# Swapping residues in an antibody against CheX

The target is the chemotaxis protein CheX from an unclassified Ammoniphilus. Its site combines helices and loops rich in methionine and phenylalanine with a few acidic side chains.

Target sequence: MDEKIAPIIEGTLESISTIIPLPVSFQSPTWFKAPVHQKELGVLVSLTGDLHIRFILDGKMDTLCKLGESMFGMQLDNQMLESFAGELGNMIVGNLSTYLAGRGYVIDITPPTVMVGETKLYGFDQAVSIPFEMETIGQLNMVIIIDKD

The binder is an antibody Fv with a heavy chain (HC) and a light chain (LC), each numbered sequentially. Residues without a chain label belong to CheX.

Starting binder: VH: DVQLQESGPSLVKPSQTLSLTCSVTGDSNKNYLWSWIRKFPGNRLEYMGFVFQHFLSAYNPSLKSRISITRDTSKNQYYLDLNSVTTEDTATYYCANSRKGYWGQGTLVTVSA VL: DIVLTQSPATLSVTPGNSVSLSCRASQSIGDSLHWYQQKSHESPRLLIKYGSDSISGIPSRFSGSGSGTDFTLSINSVETEDFGMYFCQQNYSFPTTFGGGTKLEIK

Structure prediction before any mutation:
């Protein structure tokens, strides 16, 4: 494994736990090759500069709806839900970027891109899937896309 | 212990813009959702809208495009702008964290010529 | 918008007695109903969330029940500090709305 990915994974787990105001449990990271199969809703956020990493927050609409209701105290309509997903992805990767800056990286974050509907994403060699569970809410998945060396 | 404090003018003339500030103190780092709610004479409450972190906001359709709710991340402050006010906008205005049920003390704003 | 109708508008009670406050929604809202108390010169205080879920720091004499369209706030053995206004709020759909309130006053 690339030695550079371990702090990225560790930082991602910490960022998710910090940003989401509920107990979060993580499944073991799983490596896979292209494509990424996104079923319903995904949020693409990238780090640029010293690191070039793509993050995809992937999940079912129902799970994001329940998480949104928990965080807002009200139900979100579809347009609000898509904006919430984008904000959530931005918050997780933004917090991770702060963690990495503390470790000496000079990096920037891109605006979030919300992808609606079934999508297959290619153009990478390896990726890591990190599923995480929020009790009574459901599961989301963070995908970290690693380019070939 | 989060504390919210509204500030701004207590008197605004019709057709002008009402601008209020909510200052948040305490542990607000995990509180992403900030709302404005107003209480009219006669005890009717109206949820005006919210801002969530940076990009997500939504407004009560009853206020149409008159309302804007924004955030200054550097000051931990949240703002309400309500344009083209009329005497029917006279109310006590509260900022609130809807997720936690926290409310400011409220500020009475009177719209009068 | 979802309309919440609270009844009665005013409820007079002798301290030590128990009361029930009603909130009726214009459509089913599941359990997405919250109760607030507002005393004179104070901000609203959240008492009950999601129809019946307790809030830390709220006396156990406050309880909520109901779902769908009919919700009840119960106060067992009313104390003198309980007098004031009580509002229900729905969070089922945006914009969230409030009931007109019930005034709880000393008999």
């Amino acid at each position: 494994m690339d030695e550079k990915i371990a702090p990225i994974i560790e930082g991602t787990l910490e960022s998710i736990s910090t940003i989401i105001p509920l107990p979060v449990s993580f499944q073991s990271p799983t490596w896979f090759k292209a494509p990424v199969h996104q079923k319903e809703l995904g949020v693409l956020v990238s780090l640029t500069g010293d690191l070039h990493i793509r993050f995809i927050l992937d999940g079912k609409m129902d799970t994001l709806c329940k998480l949104g209701e928990s965080m807002f105290g009200m139900q979100l309509d579809n347009q609000m839900l898509e904006s919430f997903a984008g904000e959530l992805g931005n918050m997780i990767v933004g917090n991770l970027s702060t963690y990495l800056a503390g470790r000496g990286y000079v990096i920037d974050i891109t605006p979030p891109t919300v992808m609606v509907g079934e999508t297959k994403l290619y153009g990478f060699d390896q990726a890591v899937s990190i599923p995480f569970e929020m009790e009574t809410i459901g599961q989301l998945n963070m995908v970290i896309i690693i380019d070939k060396d | 212990d989060v504390q919210l404090q509204e500030s701004g003018p207590s008197l605004v003339k019709p057709s002008q813009t009402l601008s209020l500030t909510c200052s948040v103190t305490g542990d607000s780092n995990k509180n992403y959702l900030w709302s404005w709610i107003r209480k009219f004479p006669g005890n009717r409450l109206e949820y005006m809208g919210f801002v969530f972190q940076h990009f997500l906001s939504a407004y009560n359709p009853s206020l149409k495009s008159r309302i804007s709710i924004t955030r200054d991340t550097s000051k931990n402050q949240y703002y309400l702008d309500l344009n083209s006010v009329t005497t029917e906008d006279t109310a006590t205005y509260y900022c609130a964290n809807s997720r936690k049920g926290y409310w400011g003390q409220g500020t009475l704003v009177t719209v009068s010529a | 918008d979802i309309v919440l109708t609270q009844s009665p508008a005013t409820l007079s009670v002798t301290p030590g007695n128990s009361v029930s406050l009603s909130c009726r929604a214009s459509q089913s809202i599941g359990d997405s109903l919250h109760w607030y108390q507002q005393k004179s010169h104070e901000s609203p205080r959240l008492l009950i969330k999601y129809g019946s879920d307790s809030i830390s720091g709220i006396p156990s004499r406050f309880s909520g029940s109901g779902s769908g369209t009919d919700f009840t706030l119960s106060i067992n053995s009313v104390e003198t500090e309980d007098f004031g206004m009580y509002f229900c709020q729905q969070n089922y759909s945006f914009p969230t709305t409030f009931g007109g309130g019930t005034k709880l006053e000393i008999k």

All structures and changes in binding here are computed, not measured. Each trial is compared with the baseline, the best design so far.

## Trial 1: Tyrosine in place of HC Asn31 and LC Ser32

HC Asn31 has no stable contact, and LC Ser32 only grazes Glu69. The double tyrosine variant should bind about as well as the baseline. LC Tyr32 hydrogen-bonds to Glu69 and rests against Gln75, but HC Tyr31 finds no lasting partner and HC Gln53 stops packing against Glu87. Neither swap is kept.

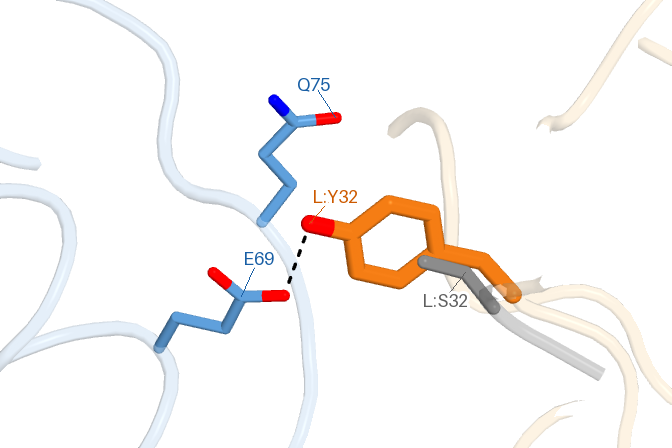
Tyrosine (orange) in place of LC Ser32 (gray), with target Glu69 and Gln75 (blue). Each close-up shows one of several predicted models, with close polar atoms joined by dashes; the text goes by what most predictions agree on, which may be fewer bonds.

## Trial 2: Tyrosine in place of LC Ser32

Here only the serine near Glu69, in CDR-L1, changes. The variant's predicted engagement with CheX remains steady. The tyrosine again bonds to Glu69, now lying against Gly73 and Met74. The bond may merely replace one to water, and serine stays.

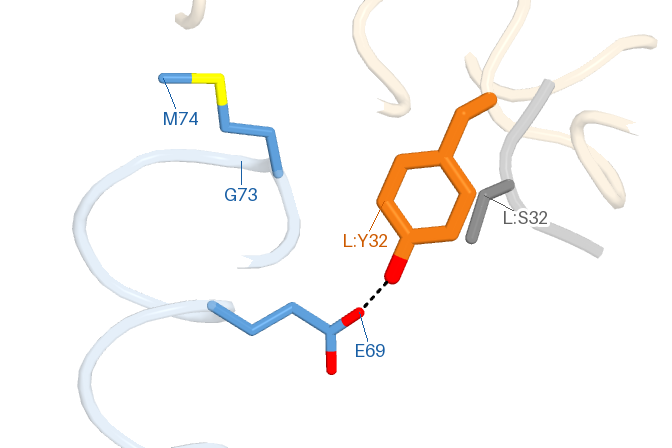
Tyrosine in place of LC Ser32, with Glu69, Gly73 and Met74.

## Trial 3: Proline in place of HC Leu33

This CDR-H1 leucine rests on Phe72. When you put proline here, predicted affinity rises. HC Pro33 touches both Met71 and Phe72, and HC Asn31 reaches Met91. HC Tyr32 trades Met91 and its bond to the Ile19 backbone for contact with Pro21. Proline's rigid ring probably resettles the loop against this nonpolar patch. The variant becomes the baseline.

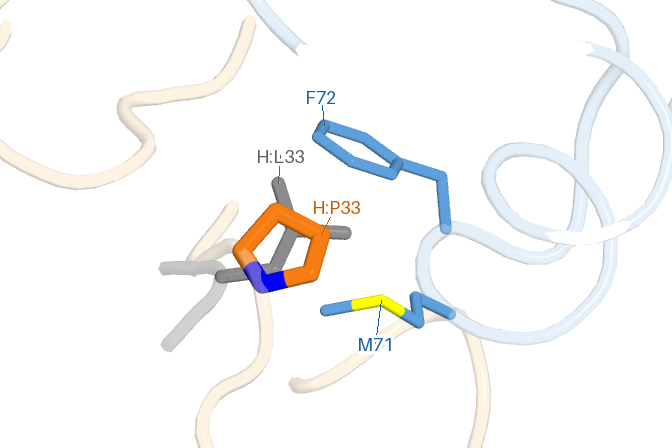
Proline in place of HC Leu33, with Met71 and Phe72.

## Trial 4: Arginine in place of LC Asn91

In CDR-L3, this asparagine touches Gly73 and Met74, hydrogen-bonds to the Gly73 backbone and pairs its own backbone with that of Gln75. Carrying arginine, the binder is predicted to match the baseline. Its packing survives, but both bonds vanish, and HC Phe50 leaves Met74. The contacts do not explain this tolerance. The swap is dropped.

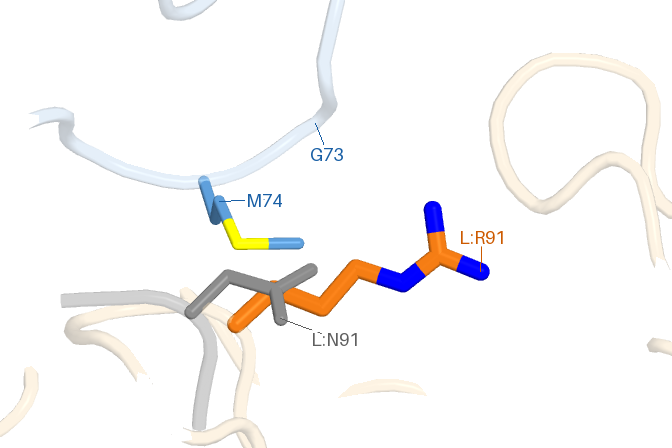
Arginine in place of LC Asn91, with Gly73 and Met74.

## Trial 5: Phenylalanine in place of HC Leu56

This CDR-H2 leucine nestles among Phe72, Met80, Ser83 and Phe84. The phenylalanine variant should bind about as tightly as the baseline. It keeps those partners and adds a backbone hydrogen bond to Glu87. Leucine apparently covers the patch adequately, and it stays.

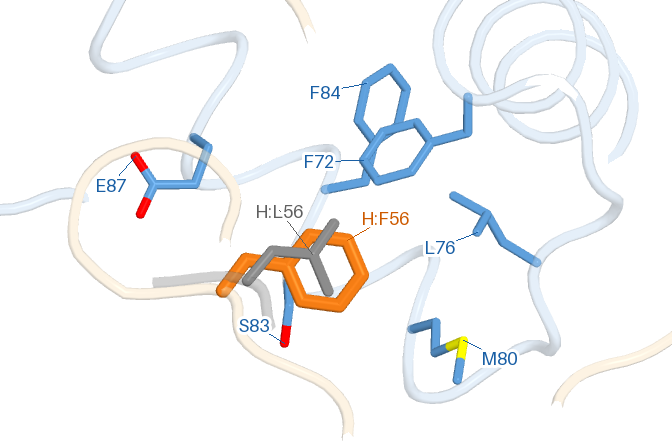
Phenylalanine in place of HC Leu56, with Phe72, Met80, Ser83, Phe84 and Glu87.

## Trial 6: Tryptophan in place of LC Asn91

The asparagine lies along the loop from Gly73 to Gln75. With tryptophan, predicted engagement fades. The ring touches Gly73 and Met74, both hydrogen bonds disappear, and HC Tyr47 loses Met74. Arginine gives up the same bonds without penalty, so rigid bulk is the likelier problem. The swap is dropped.

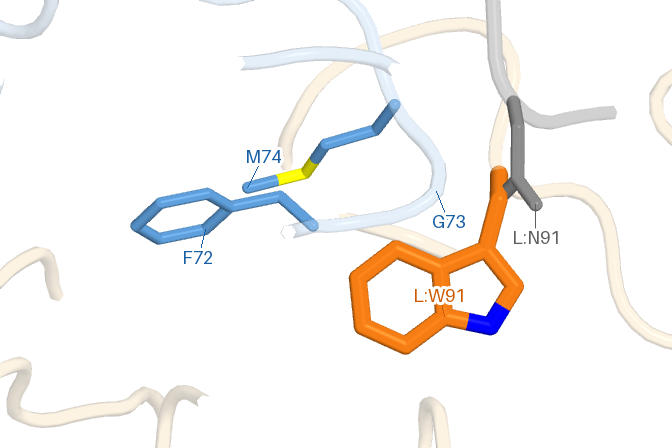
Tryptophan in place of LC Asn91, with Phe72, Gly73 and Met74.

## Trial 7: Proline in place of LC Asn91

The same asparagine bonds to the backbones of Gly73 and Gln75. When you put proline here, computed affinity rises. LC Pro91 retains Met74 and the Gln75 backbone bond but lets go of Gly73, while HC Arg99 loses a bond to the Ser70 backbone. Since no contacts are gained, the benefit may come from stiffening CDR-L3 in a suitable shape. This variant becomes the baseline.

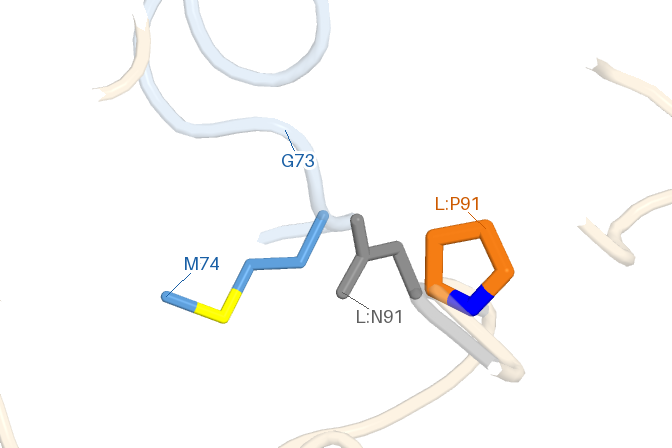
Proline in place of LC Asn91, with Gly73 and Met74.

## Trial 8: Tyrosine in place of HC Phe55

This CDR-H2 ring lies against Glu87 and Pro112, and its backbone bonds to Glu87. With tyrosine, the binder is expected to equal the baseline. Those contacts persist, though HC Asn31 loses a bond to the Thr18 backbone. The added hydroxyl finds no target partner, and phenylalanine stays.

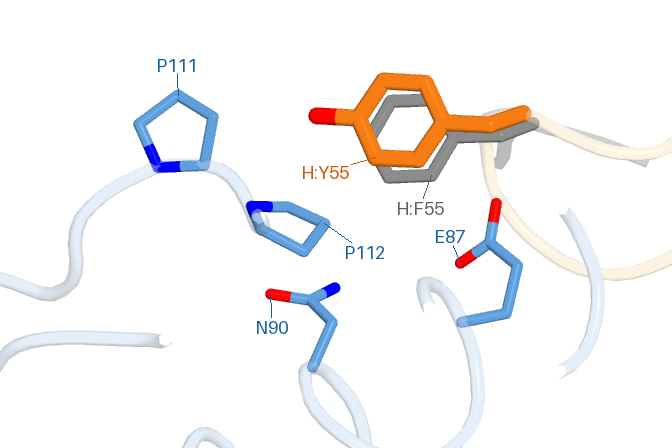
Tyrosine in place of HC Phe55, with Glu87, Asn90 and Pro112.

## Trial 9: Arginine in place of HC Phe55, asparagine in place of LC Tyr92

HC Phe55 contacts Glu87 and Pro112, while LC Tyr92 brushes Gln75. This variant should bind about as well as the baseline. Both replacements reproduce the old contacts, and arginine forms no salt bridge with Glu87. HC position 55 may contribute mainly through its backbone. Neither swap is kept.

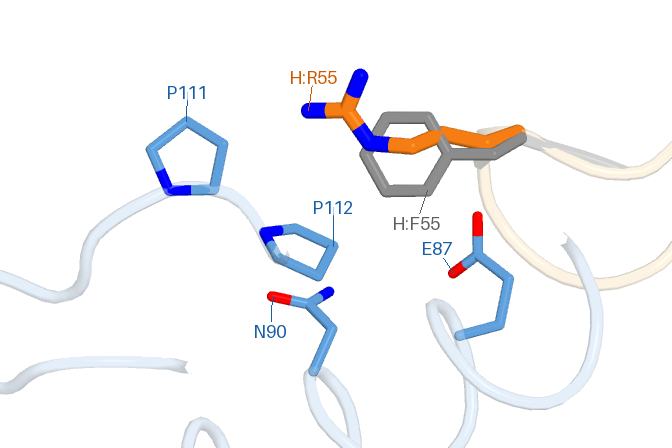
Arginine in place of HC Phe55, with Glu87, Asn90 and Pro112.

## Trial 10: Tyrosine in place of HC Asn31

In this baseline, the asparagine bonds to the backbones of Thr18 and Ile19 and touches Met91. With tyrosine, predicted engagement remains steady. The ring lies against Ile19 and Met91, apparently exchanging hydrogen bonds for nonpolar contact of similar value. The baseline stands.

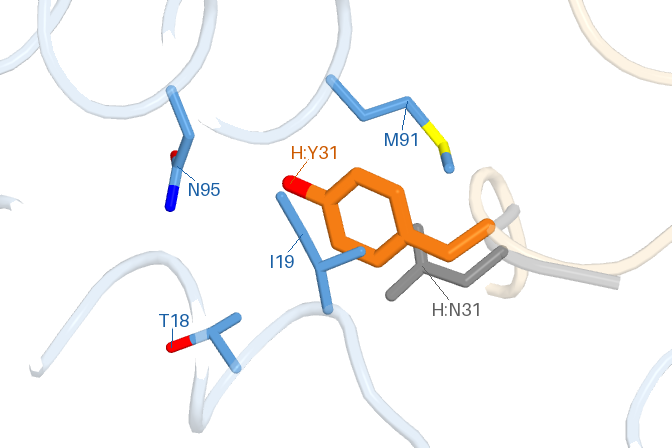
Tyrosine in place of HC Asn31, with Thr18, Ile19 and Met91.

## Trial 11: Arginine in place of HC Tyr32, valine in place of LC Pro91

HC Tyr32 rests on Pro21 and Met71, and LC Pro91 meets Met74 and Gln75. When you make both swaps, predicted affinity holds. The arginine has no stable contact, while valine keeps proline's partners and adds Gly73. HC Asn31 loses its bonds and LC Phe94 leaves Met74, but HC Arg99 regains Ser70 and HC Phe50 reaches Met80. These shifts may cancel. Neither swap is kept.

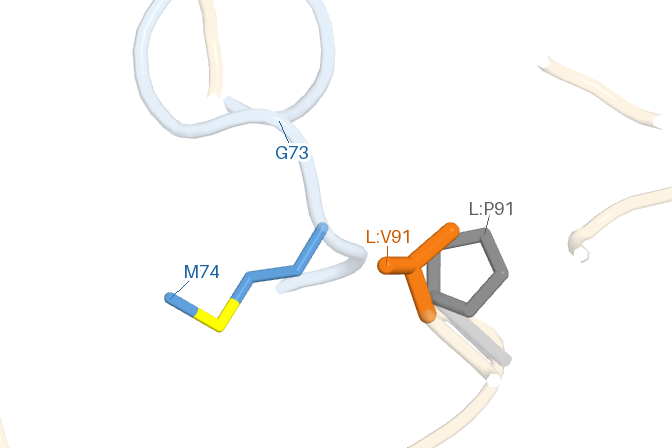
Valine in place of LC Pro91, with Gly73 and Met74.

## Trial 12: Asparagine in place of HC His54, leucine in place of LC Pro91

HC His54 bonds through its backbone to Glu87, and LC Pro91 adjoins Met74 and Gln75. This binder is predicted to underperform the baseline. Both positions keep their contacts and leucine adds Gly73, yet LC Tyr50 loses its bond to Glu69 and HC Asn31 its bond to Thr18. Leucine may nudge the interface out of alignment, but the two swaps' effects cannot be separated. Both are dropped.

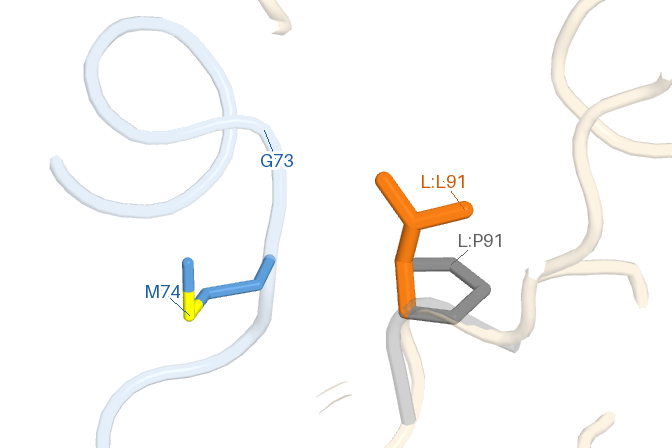
Leucine in place of LC Pro91, with Gly73 and Met74.

## Trial 13: Glutamate in place of HC Phe50

This CDR-H2 ring sits against Phe72 and Met74. The glutamate variant should bind far less tightly than the baseline. Its modelled placement is too uncertain to assign contacts. Removing an aromatic ring and forcing a charge against nonpolar side chains is probably costly. Phenylalanine stays.

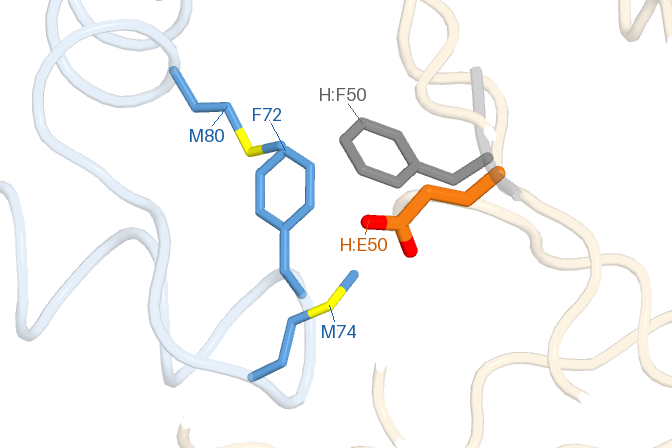
Glutamate in place of HC Phe50, overlaid on the baseline's pose, with Phe72, Met74 and Met80.

## Trial 14: Phenylalanine in place of HC Leu56

The leucine still contacts Phe72, Met80, Ser83 and Phe84, now in a binder with LC Pro91. With phenylalanine, predicted engagement remains steady. The ring has the same partners, while HC His54 loses its Glu87 bond. Extra bulk again seems to add nothing, so leucine stays.

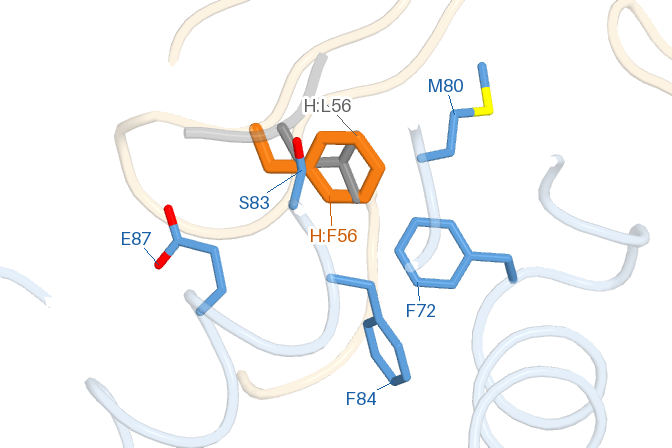
Phenylalanine in place of HC Leu56, with Phe72, Met80, Ser83 and Phe84.

## Trial 15: Proline in place of HC Tyr32, histidine in place of HC Phe52

HC Tyr32 touches Pro21 and Met71, while HC Phe52 lies amid Met71, Phe72, Phe84, Glu87 and Met91. When you make both swaps, predicted affinity falls sharply. Proline only skims Met71, histidine retains just Phe72, and HC Asn31 loses its contacts. HC Phe55 picks up Met71 and Phe84, and HC Phe50 gains Met80. A smaller, polar ring plausibly fills this hydrophobic patch poorly, though proline may also distort CDR-H1. Both swaps are dropped.

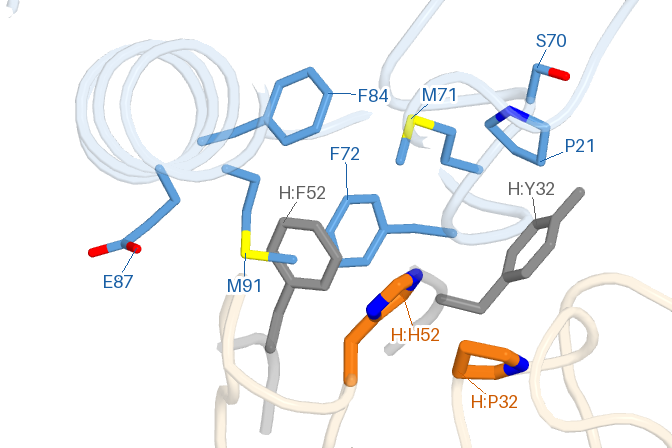
Proline in place of HC Tyr32 and histidine in place of HC Phe52, with Pro21, Met71, Phe72, Phe84 and Met91.

## Trial 16: Tyrosine in place of HC Asn31, glycine in place of HC Tyr32

HC Asn31 contacts Thr18, Ile19 and Met91, and HC Tyr32 covers Pro21 and Met71. This binder is predicted to outperform the baseline. HC Tyr31 lies against Ile19 and Met91, while glycine hardly reaches Met71. The backbones of HC Gln53 and HC Leu56 gain bonds to Glu87, and HC Phe55 meets Asn90. Meanwhile, HC Pro33 and HC Phe52 release Met71, and LC Phe94 leaves Met74.

HC Tyr31 alone is neutral in trial 10, so glycine makes the difference in its company, perhaps by giving the loops room to settle. Glycine alone is untested. Both swaps are kept.

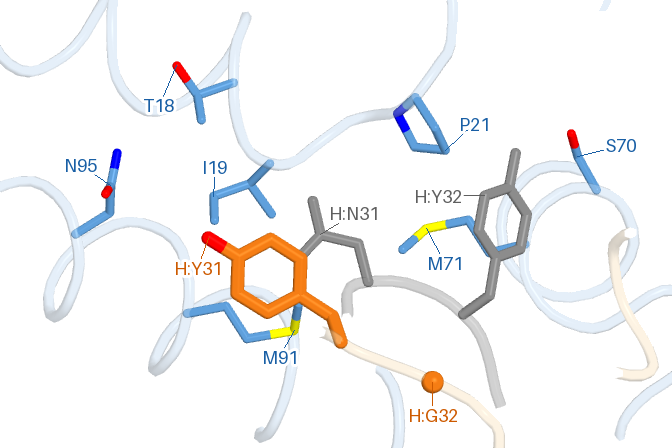
Tyrosine in place of HC Asn31 and glycine in place of HC Tyr32, with Thr18, Ile19, Pro21, Met71 and Met91.

## The resulting design

The best design carries HC Tyr31, HC Gly32, HC Pro33 and LC Pro91. It is predicted to bind far better than the starting antibody, and its interface is modelled with confidence.

Final binder: VH: DVQLQESGPSLVKPSQTLSLTCSVTGDSNKYGPWSWIRKFPGNRLEYMGFVFQHFLSAYNPSLKSRISITRDTSKNQYYLDLNSVTTEDTATYYCANSRKGYWGQGTLVTVSA VL: DIVLTQSPATLSVTPGNSVSLSCRASQSIGDSLHWYQQKSHESPRLLIKYGSDSISGIPSRFSGSGSGTDFTLSINSVETEDFGMYFCQQPYSFPTTFGGGTKLEIK

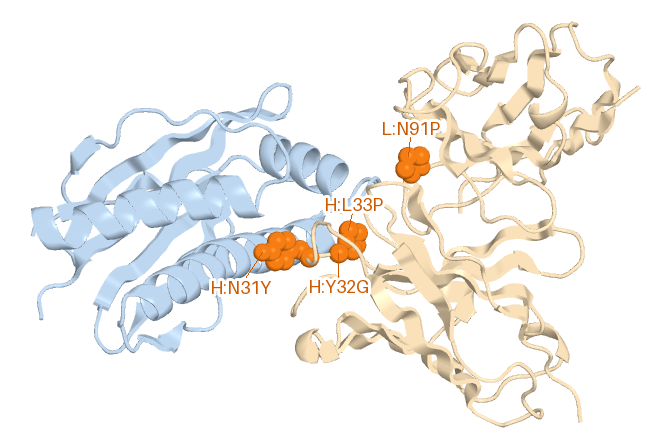
The final complex, with CheX pale blue, the binder pale orange and the changed side chains as orange spheres.

## What CheX wants from a binder

The predictions favor nonpolar cover for Phe72, Met74, Met80, Phe84 and Met91, supplied chiefly by phenylalanine at HC 50 and 52 and leucine or phenylalanine at HC 56. Glu87 takes backbone hydrogen bonds from HC 53 to 56, which may explain why side chains can vary at HC 55. HC Arg99 bonds to the backbones of Pro21, Ser70 and Phe72, and LC Tyr50 bonds to Glu69, though neither is varied here.

Around this core, the models favor residues that shape loops: proline at HC 33 and LC 91, and glycine at HC 32 beside HC Tyr31. They disfavor glutamate at HC 50, tryptophan at LC 91, and histidine at HC 52 combined with proline at HC 32. More tentatively, they also disfavor leucine at LC 91, seen only alongside HC Asn54. An extra peripheral hydrogen bond, such as that from LC Tyr32 to Glu69, brings no predicted gain by itself.